# Editing a nanobody against ferrous iron transport protein A

Target, ferrous iron transport protein A (possibly a single domain): MKVGENVSDGFVMELCGNRAAWQIELDGVESIDLEVVGNRIESAGYEVGIRNRLCWTFTGPCDLTLYPSGKLLVKTEDKDLAAEVAKKHVTEWAC

Starting nanobody (VHH): EVQLVESGGGVVQPGGSLRLSCVASRIARSGPWAAWYRQTPGNQRDWLATILSNGNEFYADSVKGRFTVSRDNAKNTVYLQMNSLRPEDTALYYCRDYKNDYWGQGTLVTVSS

Backbone model:
Amino acid sequence: MKVGENVSDGFVMELCGNRAAWQIELDGVESIDLEVVGNRIESAGYEVGIRNRLCWTFTGPCDLTLYPSGKLLVKTEDKDLAAEVAKKHVTEWAC
Amino acid sequence: EVQLVESGGGVVQPGGSLRLSCVASRIARSGPWAAWYRQTPGNQRDWLATILSNGNEFYADSVKGRFTVSRDNAKNTVYLQMNSLRPEDTALYYCRDYKNDYWGQGTLVTVSS
């Protein structure tokens, strides 16, 4: 589904700390399967670092941390990049 | 250790097109991602586009529909096709990939009537 069409964003995004990271919270999602969602992110081209029941971490165009709630921490100074990663998370990774 | 060299910049009129190239200086295979940025004087570098190994493409709103990122793995080259160029696209353009630690010199694009 294309950006610019009337689709729900499905997330809330807020700056975490000093503008070095964005916290992405998914609307209406209480939990996700870390292994399923984490494998999708890895298949998208991210390299997995830490992999345990508390979180998965990823290295890529920006570093990511994925939590069991579906929350995603996106480490970038660029809000537009974080927003596009969040959209992928909602539409392709967490669903 | 990977050094990236940007090229393809130049002077074009508004509405014109350019294709930028980003070539890895080592014989390493293409990695899981590559990205393009641009910078105007006195400002931070702005992210423009990313391509992931699965073919996913991400674009900043300001360039969506006008710019296309692509890659040719056989040539270890990443491209940025820029169409419908506007004066505000005037900037130094830079690329990154998963192994580069440093910004290069960039390639200058000037869009001027």
């Amino acid at each position: 589904m294309k950006v610019g069409e009337n689709v729900s964003d499905g997330f809330v995004m807020e700056l975490c700390g000093n503008r070095a990271a964005w916290q992405i919270e998914l609307d209406g999602v209480e939990s996700i399967d870390l292994e399923v969602v984490g494998n999708r992110i890895e298949s998208a081209g991210y390299e997995v670092g830490i992999r345990n029941r508390l979180c998965w971490t990823f290295t890529g165009p920006c570093d990511l941390t994925l939590y069991p709630s579906g929350k995603l921490l996106v480490k970038t100074e660029d809000k537009d990049l974080a927003a596009e990663v969040a959209k992928k998370h909602v539409t392709e990774w967490a669903c | 250790e990977v050094q990236l060299v940007e090229s393809g910049g130049g002077v074009v009129q508004p509405g014109g097109s350019l294709r930028l190239s980003c070539v890895a200086s080592r014989i390493a295979r293409s990695g899981p991602w590559a990205a393009w940025y641009r910078q105007t004087p006195g400002n931070q570098r702005d992210w423009l586009a990313t391509i992931l190994s699965n073919g996913n493409e991400f674009y900043a709103d300001s360039v969506k529909g006008r710019f296309t990122v692509s890659r040719d793995n056989a040539k270890n080259t990443v491209y940025l096709q820029m169409n419908s160029l506007r004066p505000e696209d005037t900037a130094l353009y830079y690329c990154r990939d998963y192994k580069n630690d440093y910004w290069g010199q960039g390639t200058l694009v000037t869009v001027s009537s």

The site comprised target helix residues S43, A44, D80, L81, E84, V85, K87, K88, E92 and W93, strand residue T59, and loop residues G45, Y46, G60, P61 and D78. Nanobody numbering is sequential along the chain. All structures and binding changes described here are computational predictions, not experimental observations.

Initially, nanobody CDR1 and CDR2 covered target A44, G45, G60 and P61, and CDR2 also reached E84, V85 and K88. In the framework, W47 lay against target D78, D80, L81 and E84, and K64 formed a salt bridge with E84. Each step edited the reference, meaning the best design so far, and was compared with it. Edits always refer to nanobody residues.

## 1. F58W

F58 in CDR2 rested against target E84, V85 and K88. Enlarging it to tryptophan was expected to reduce affinity, and the edit was dropped. The variant had no reliable binding pose, possibly because the larger ring fitted poorly against this helix.

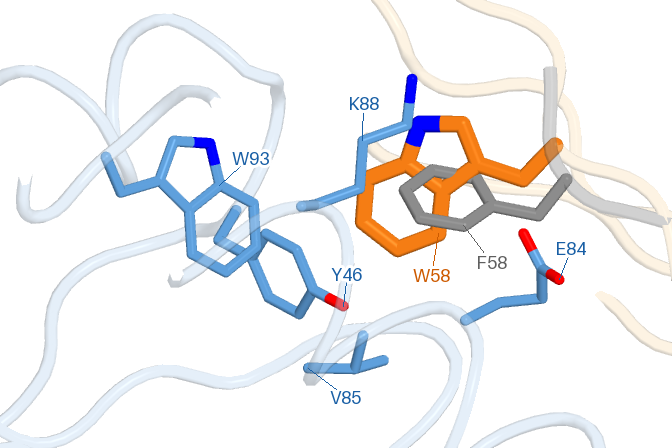
F58W beside target E84, V85 and K88, with the old side chain gray, the new one orange and target residues blue. Throughout, dashed lines are the polar contacts of just the one model drawn; the text goes by what most predictions agree on, which may be fewer bonds.

## 2. R29A

R29 in CDR1 had no stable contact with the target. Alanine was expected to leave affinity essentially unchanged, and the reference stood. A29 made no lasting contact either, suggesting that the long, charged side chain contributed little.

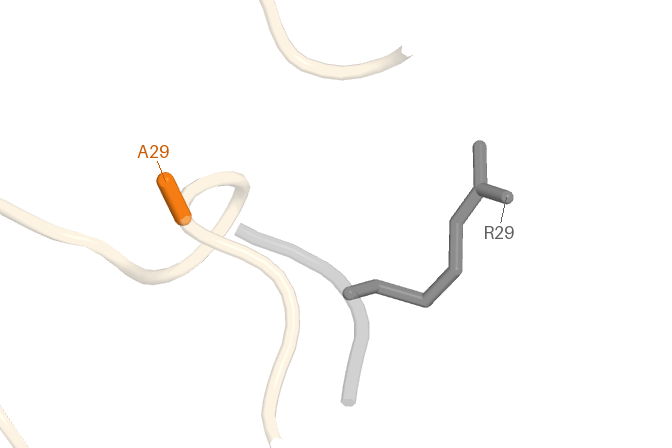
R29A, with the old nanobody laid onto the new pose and no target residue near enough to draw.

## 3. W33Y

W33 in CDR1 lay against target G60 and P61. Tyrosine was expected to reduce affinity and was not kept. The complex could not be modelled with confidence. Glycine and proline offer a shallow surface that the broad indole may cover better than a single ring.

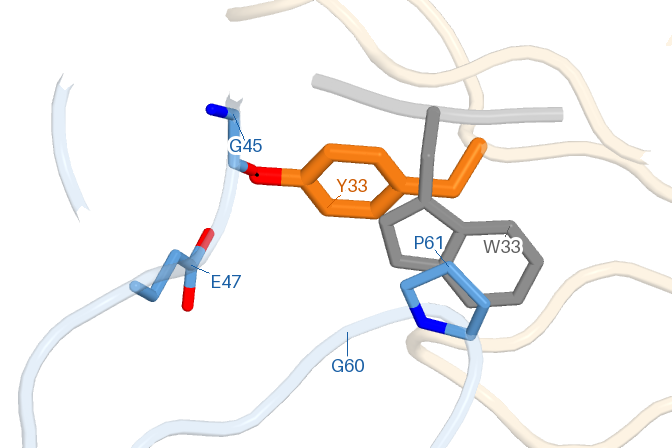
W33Y near target G45, E47, G60 and P61.

## 4. L52P/F58L

In CDR2, L52 contacted target A44 and P61, while F58 met E84, V85 and K88. The pair of edits was expected to enhance affinity and gave the new reference.

P52 only grazed A44, and L58 rested on K88. Nanobody W33 gained a hydrogen bond to the target G45 backbone and packed against G45 and Y46. Meanwhile, nanobody P32 left G45, N54 left A44, and W47 lost its backbone hydrogen bond to D78. The smaller side chains may have let W33 settle more closely, although neither edit could be credited alone.

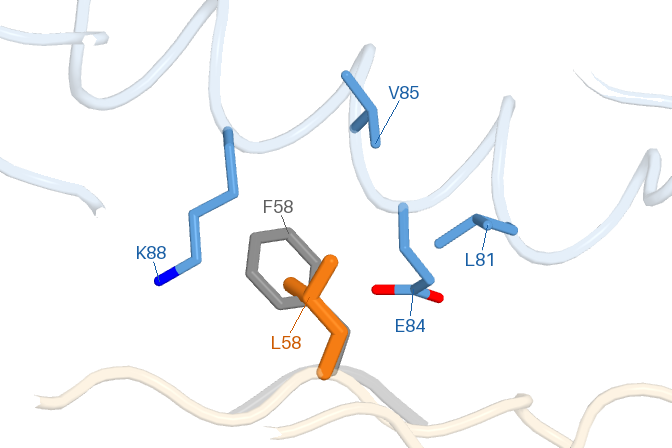
F58L beside target L81, E84, V85 and K88.

## 5. P52L/L58I

P52 lightly touched target A44, and L58 lay on K88. Restoring leucine at 52 with isoleucine at 58 was expected to reduce affinity, so both edits were discarded.

L52 returned to P61, I58 contacted E84 and K88, and nanobody W47 recovered its bond to D78. However, W33 lost its hydrogen bond and its packing at G45 and Y46, which suggested that those interactions mattered more than the ones regained.

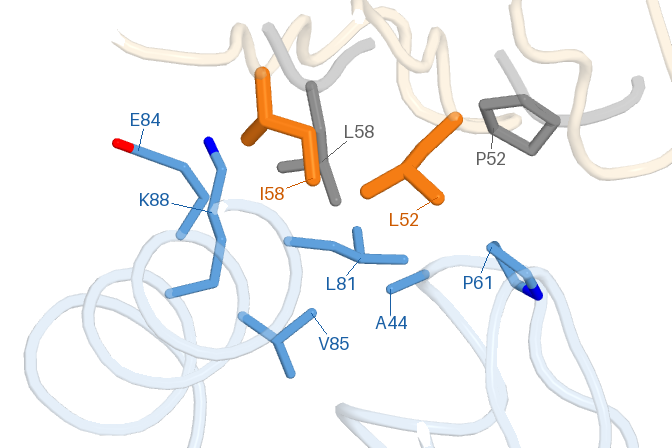
P52L/L58I near target A44, P61, E84 and K88.

## 6. N56T/L58V/Y98H

N56 in CDR2 skimmed target K88, L58 packed against it, and Y98 in CDR3 lay on P61. A large reduction in affinity was expected from the combination, and the reference was retained. No dependable pose emerged, leaving the contribution of each edit unresolved.

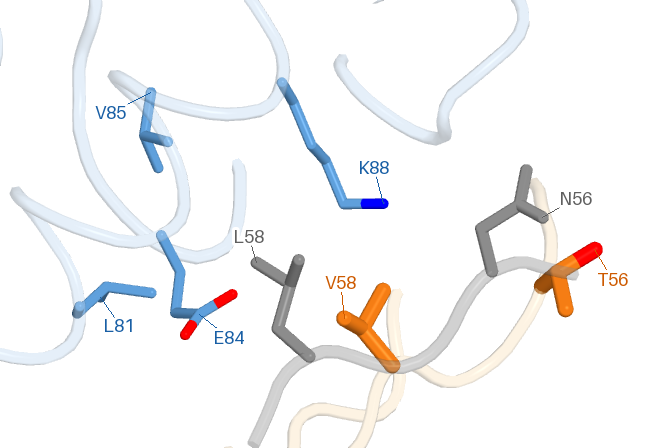
N56T and L58V near target L81, E84, V85 and K88.

## 7. N56E

N56 had only marginal contact with target K88. Glutamate was expected to enhance affinity, and this variant became the reference.

E56 formed a salt bridge with K88 and a backbone-to-backbone hydrogen bond with A44. Its longer, negatively charged side chain suited the lysine, apparently outweighing repulsion from nearby target E92.

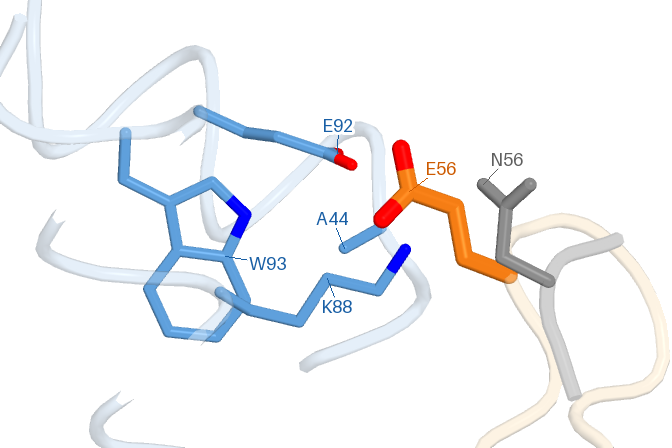
N56E among target A44, K88, E92 and W93.

## 8. A34M/S53I/E57T

Neither A34 in CDR1 nor S53 and E57 in CDR2 touched the target consistently. Together, the edits were expected to enhance affinity, and all were carried forward.

The new residues also lacked stable target contacts, so the interface did not explain the gain. An effect on loop shape was possible but could not be assigned to any one edit.

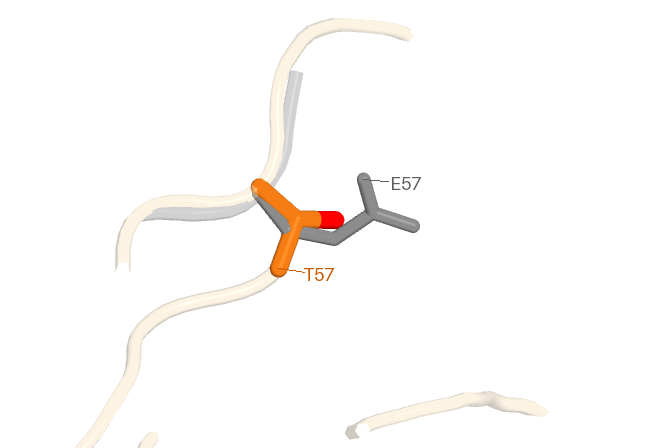
E57T, with no target residue within drawing range.

## 9. R96Y

R96 in CDR3 brushed target D78. No appreciable change in affinity was expected with tyrosine, and arginine stayed. Y96 had no persistent target contact, implying that the glancing approach between opposite charges had been worth little.

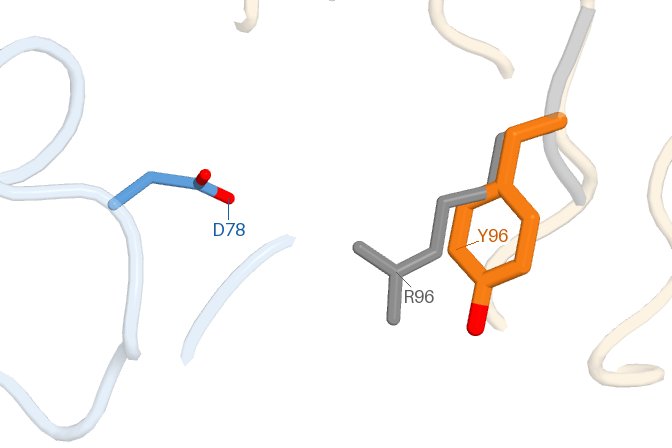
R96Y near target D78.

## 10. G55L/E56Q

G55 in CDR2 lay at the edge of contact with target S43, A44 and G45. E56 packed against A44, bonded to its backbone and paired with K88. The edits were expected to reduce affinity sharply and were rejected.

L55 packed against S43 and A44. Q56 hydrogen-bonded to K88, but the salt bridge and the A44 backbone bond were gone. Loss of charge, loss of glycine's flexibility, or both could have been responsible.

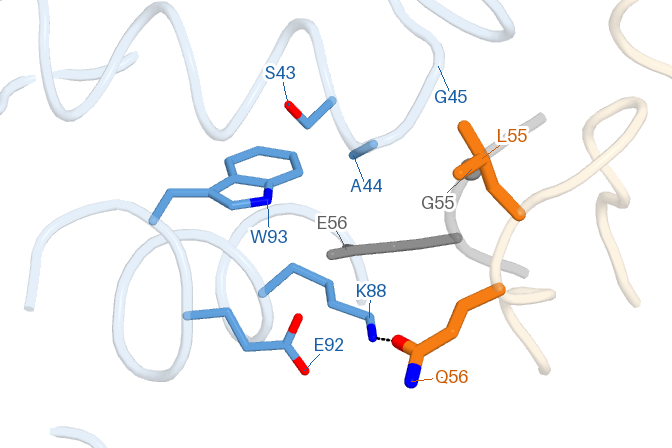
G55L/E56Q beside target S43, A44, G45 and K88.

## 11. T50V/L58M/Y59W

In CDR2, T50 contacted target P61, L58 contacted K88, and Y59 just reached E84. This set was expected to reduce affinity, leaving the reference in place.

V50 and W59 preserved the earlier contacts, and M58 spread across E84, V85 and K88, but nanobody E56 no longer packed against A44. Wider coverage of the helix may have come at the cost of CDR2's fit elsewhere, though the edits were not separated.

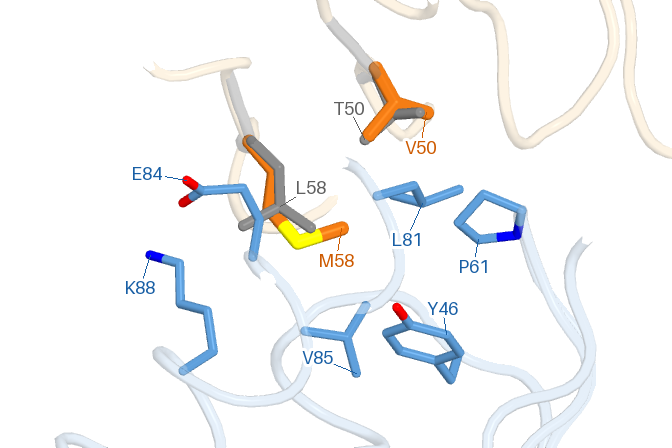
T50V and L58M near target P61, E84, V85 and K88.

## 12. Y98Q

Y98 rested on target P61. Glutamine was expected to reduce affinity substantially and was not adopted.

Q98 still reached P61, but nanobody W33 lost its hydrogen bond to G45. Aromatic rings pack well against proline, and this one may also have helped hold the interface in the arrangement W33 needed.

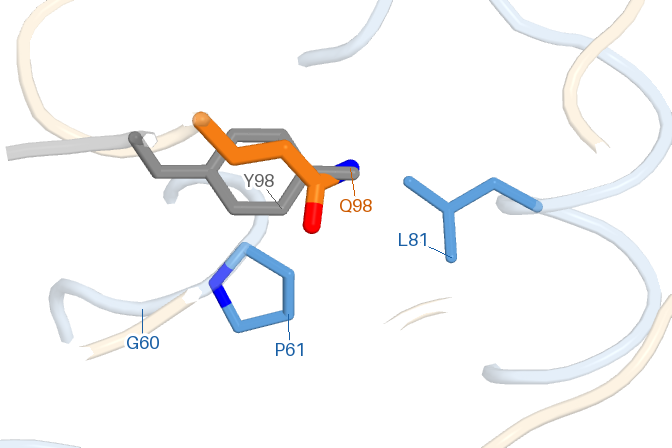
Y98Q beside target G60, P61 and L81.

## 13. E56L/L58M/Y59V

E56 engaged target A44 and K88, L58 lay on K88, and Y59 grazed E84. Reduced affinity was expected for the variant, and it was set aside.

L56 made only faint contact with K88 and E92, M58 moved onto L81 and V85, and V59 remained marginal at E84. The missing salt bridge and backbone bond at 56 were plausible causes, but the other edits may have contributed.

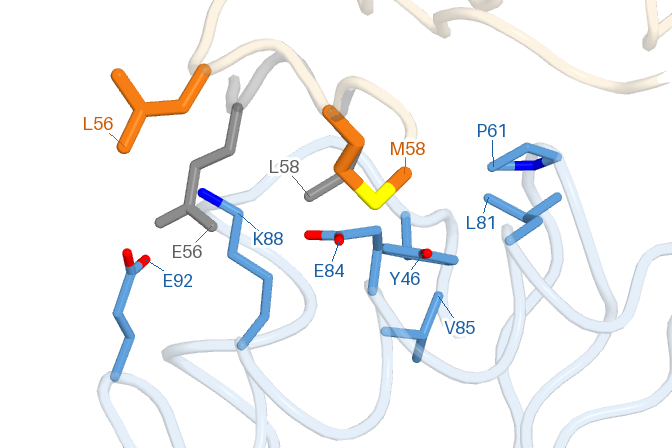
E56L and L58M near target L81, V85, K88 and E92.

## 14. P52M/L58V

P52 lightly contacted target A44 and G45, and L58 packed against K88. Affinity was expected to remain about the same, so the reference did not change.

M52 covered G45, Y46 and P61, while V58 met E84 and K88. Nanobody W33 shifted its packing from G45 and Y46 to target E47 and T59. Nanobody N54 gained a hydrogen bond to the S43 backbone, whereas E56 lost its bond to A44. Gains and losses appeared to balance, with methionine taking over surface that W33 had covered.

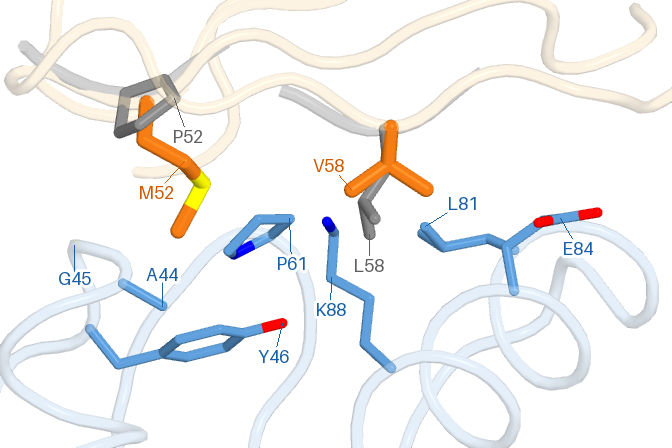
P52M/L58V near target G45, Y46, P61, E84 and K88.

## 15. E56L

E56 contacted target A44 and formed the salt bridge with K88. Leucine alone was expected to reduce affinity, and glutamate was retained.

L56 kept the A44 backbone bond and packed against both A44 and K88. This pointed to the charge pair as the important loss, one that hydrophobic contact did not replace.

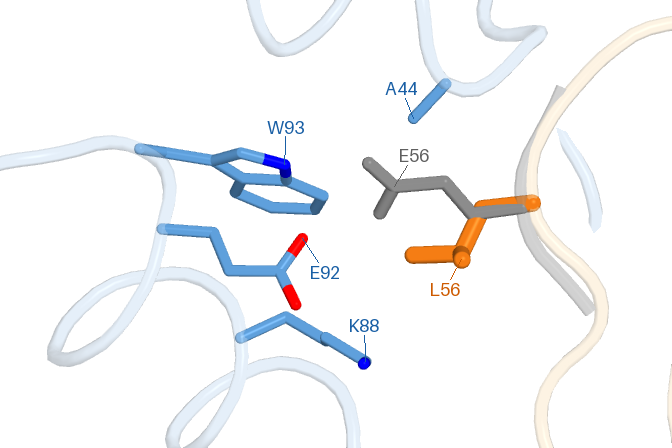
E56L among target A44, K88, E92 and W93.

## 16. E56T/Y98S

E56 linked CDR2 to target A44 and K88, and Y98 covered P61. A steep reduction in affinity was expected, and neither edit was kept. The pose was too uncertain to assign contacts, but the outcome was consistent with removing both the charge at 56 and the ring at 98.

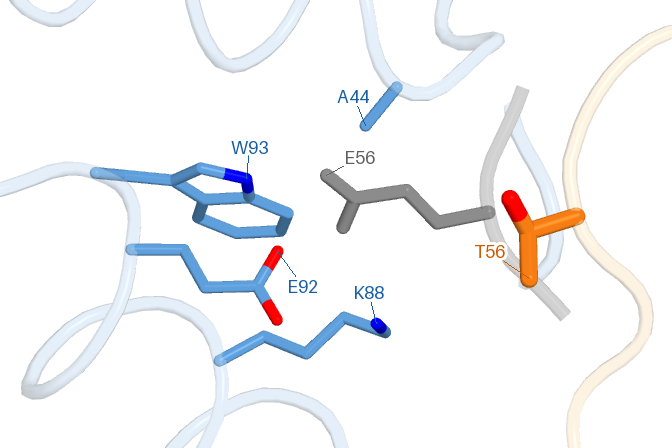
E56T near target A44, K88, E92 and W93.

## 17. Y98G

Y98 lay against target P61. Removing its side chain was expected to reduce affinity greatly, and the reference stood.

G98 had no stable target contact. Nanobody W33 again lost its hydrogen bond to G45, and E56 stopped packing against A44. As with glutamine, the effects extended beyond position 98, suggesting that tyrosine supported the wider interface.

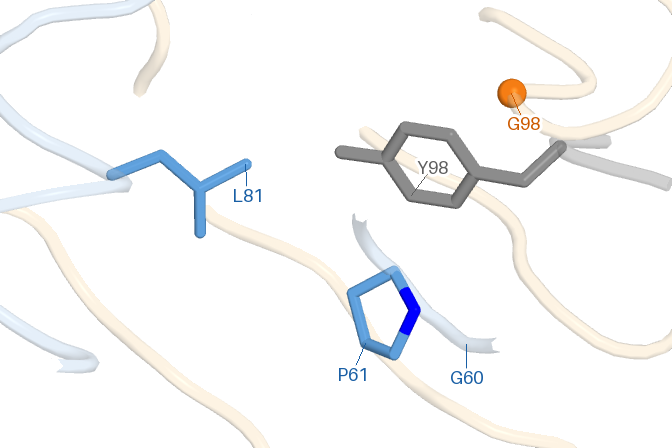
Y98G near target G60, P61 and L81.

## The final design and what the target favors

The best design, from step 8, carried A34M/L52P/S53I/N56E/E57T/F58L. Its interface was modelled with confidence, and it was expected to have much higher affinity than the starting nanobody.

Final sequence: EVQLVESGGGVVQPGGSLRLSCVASRIARSGPWMAWYRQTPGNQRDWLATIPINGETLYADSVKGRFTVSRDNAKNTVYLQMNSLRPEDTALYYCRDYKNDYWGQGTLVTVSS

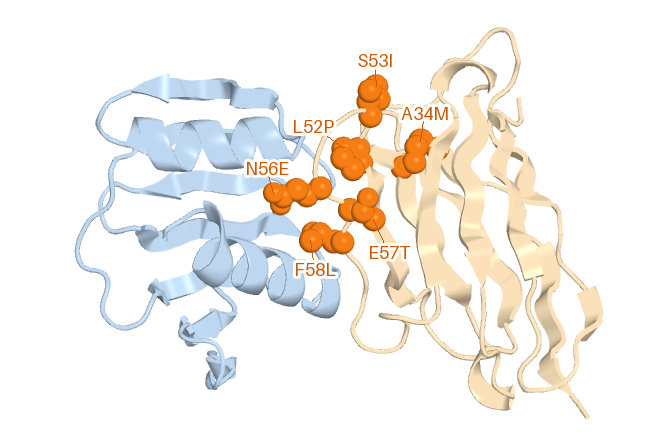
The final complex, with the target pale blue, the nanobody pale orange and side chains that differ from the start as orange spheres.

The predictions favored aromatic side chains around target P61: tyrosine at nanobody position 98, and tryptophan at 33, where it could also hydrogen-bond to the G45 backbone. At 56 they favored glutamate, paired with target K88. Leucine at 58 worked with proline at 52, and valine with methionine did about as well. M34, I53 and T57 were favored as a group, for reasons the contacts did not reveal.

Nanobody T50 on P61 and a set of framework residues completed the modelled interface. Y37 hydrogen-bonded to target D78, W47 covered D78, D80, L81 and E84, and D61 and K64 formed salt bridges with K87 and E84, respectively. These framework positions were never varied, so their preferences remained untested.

The predictions argued against removing the ring at 98, shrinking W33, neutralizing 56 or placing tryptophan at 58. They also disfavored variants that added packing while giving up the hydrogen bond to G45 or the salt bridge to K88.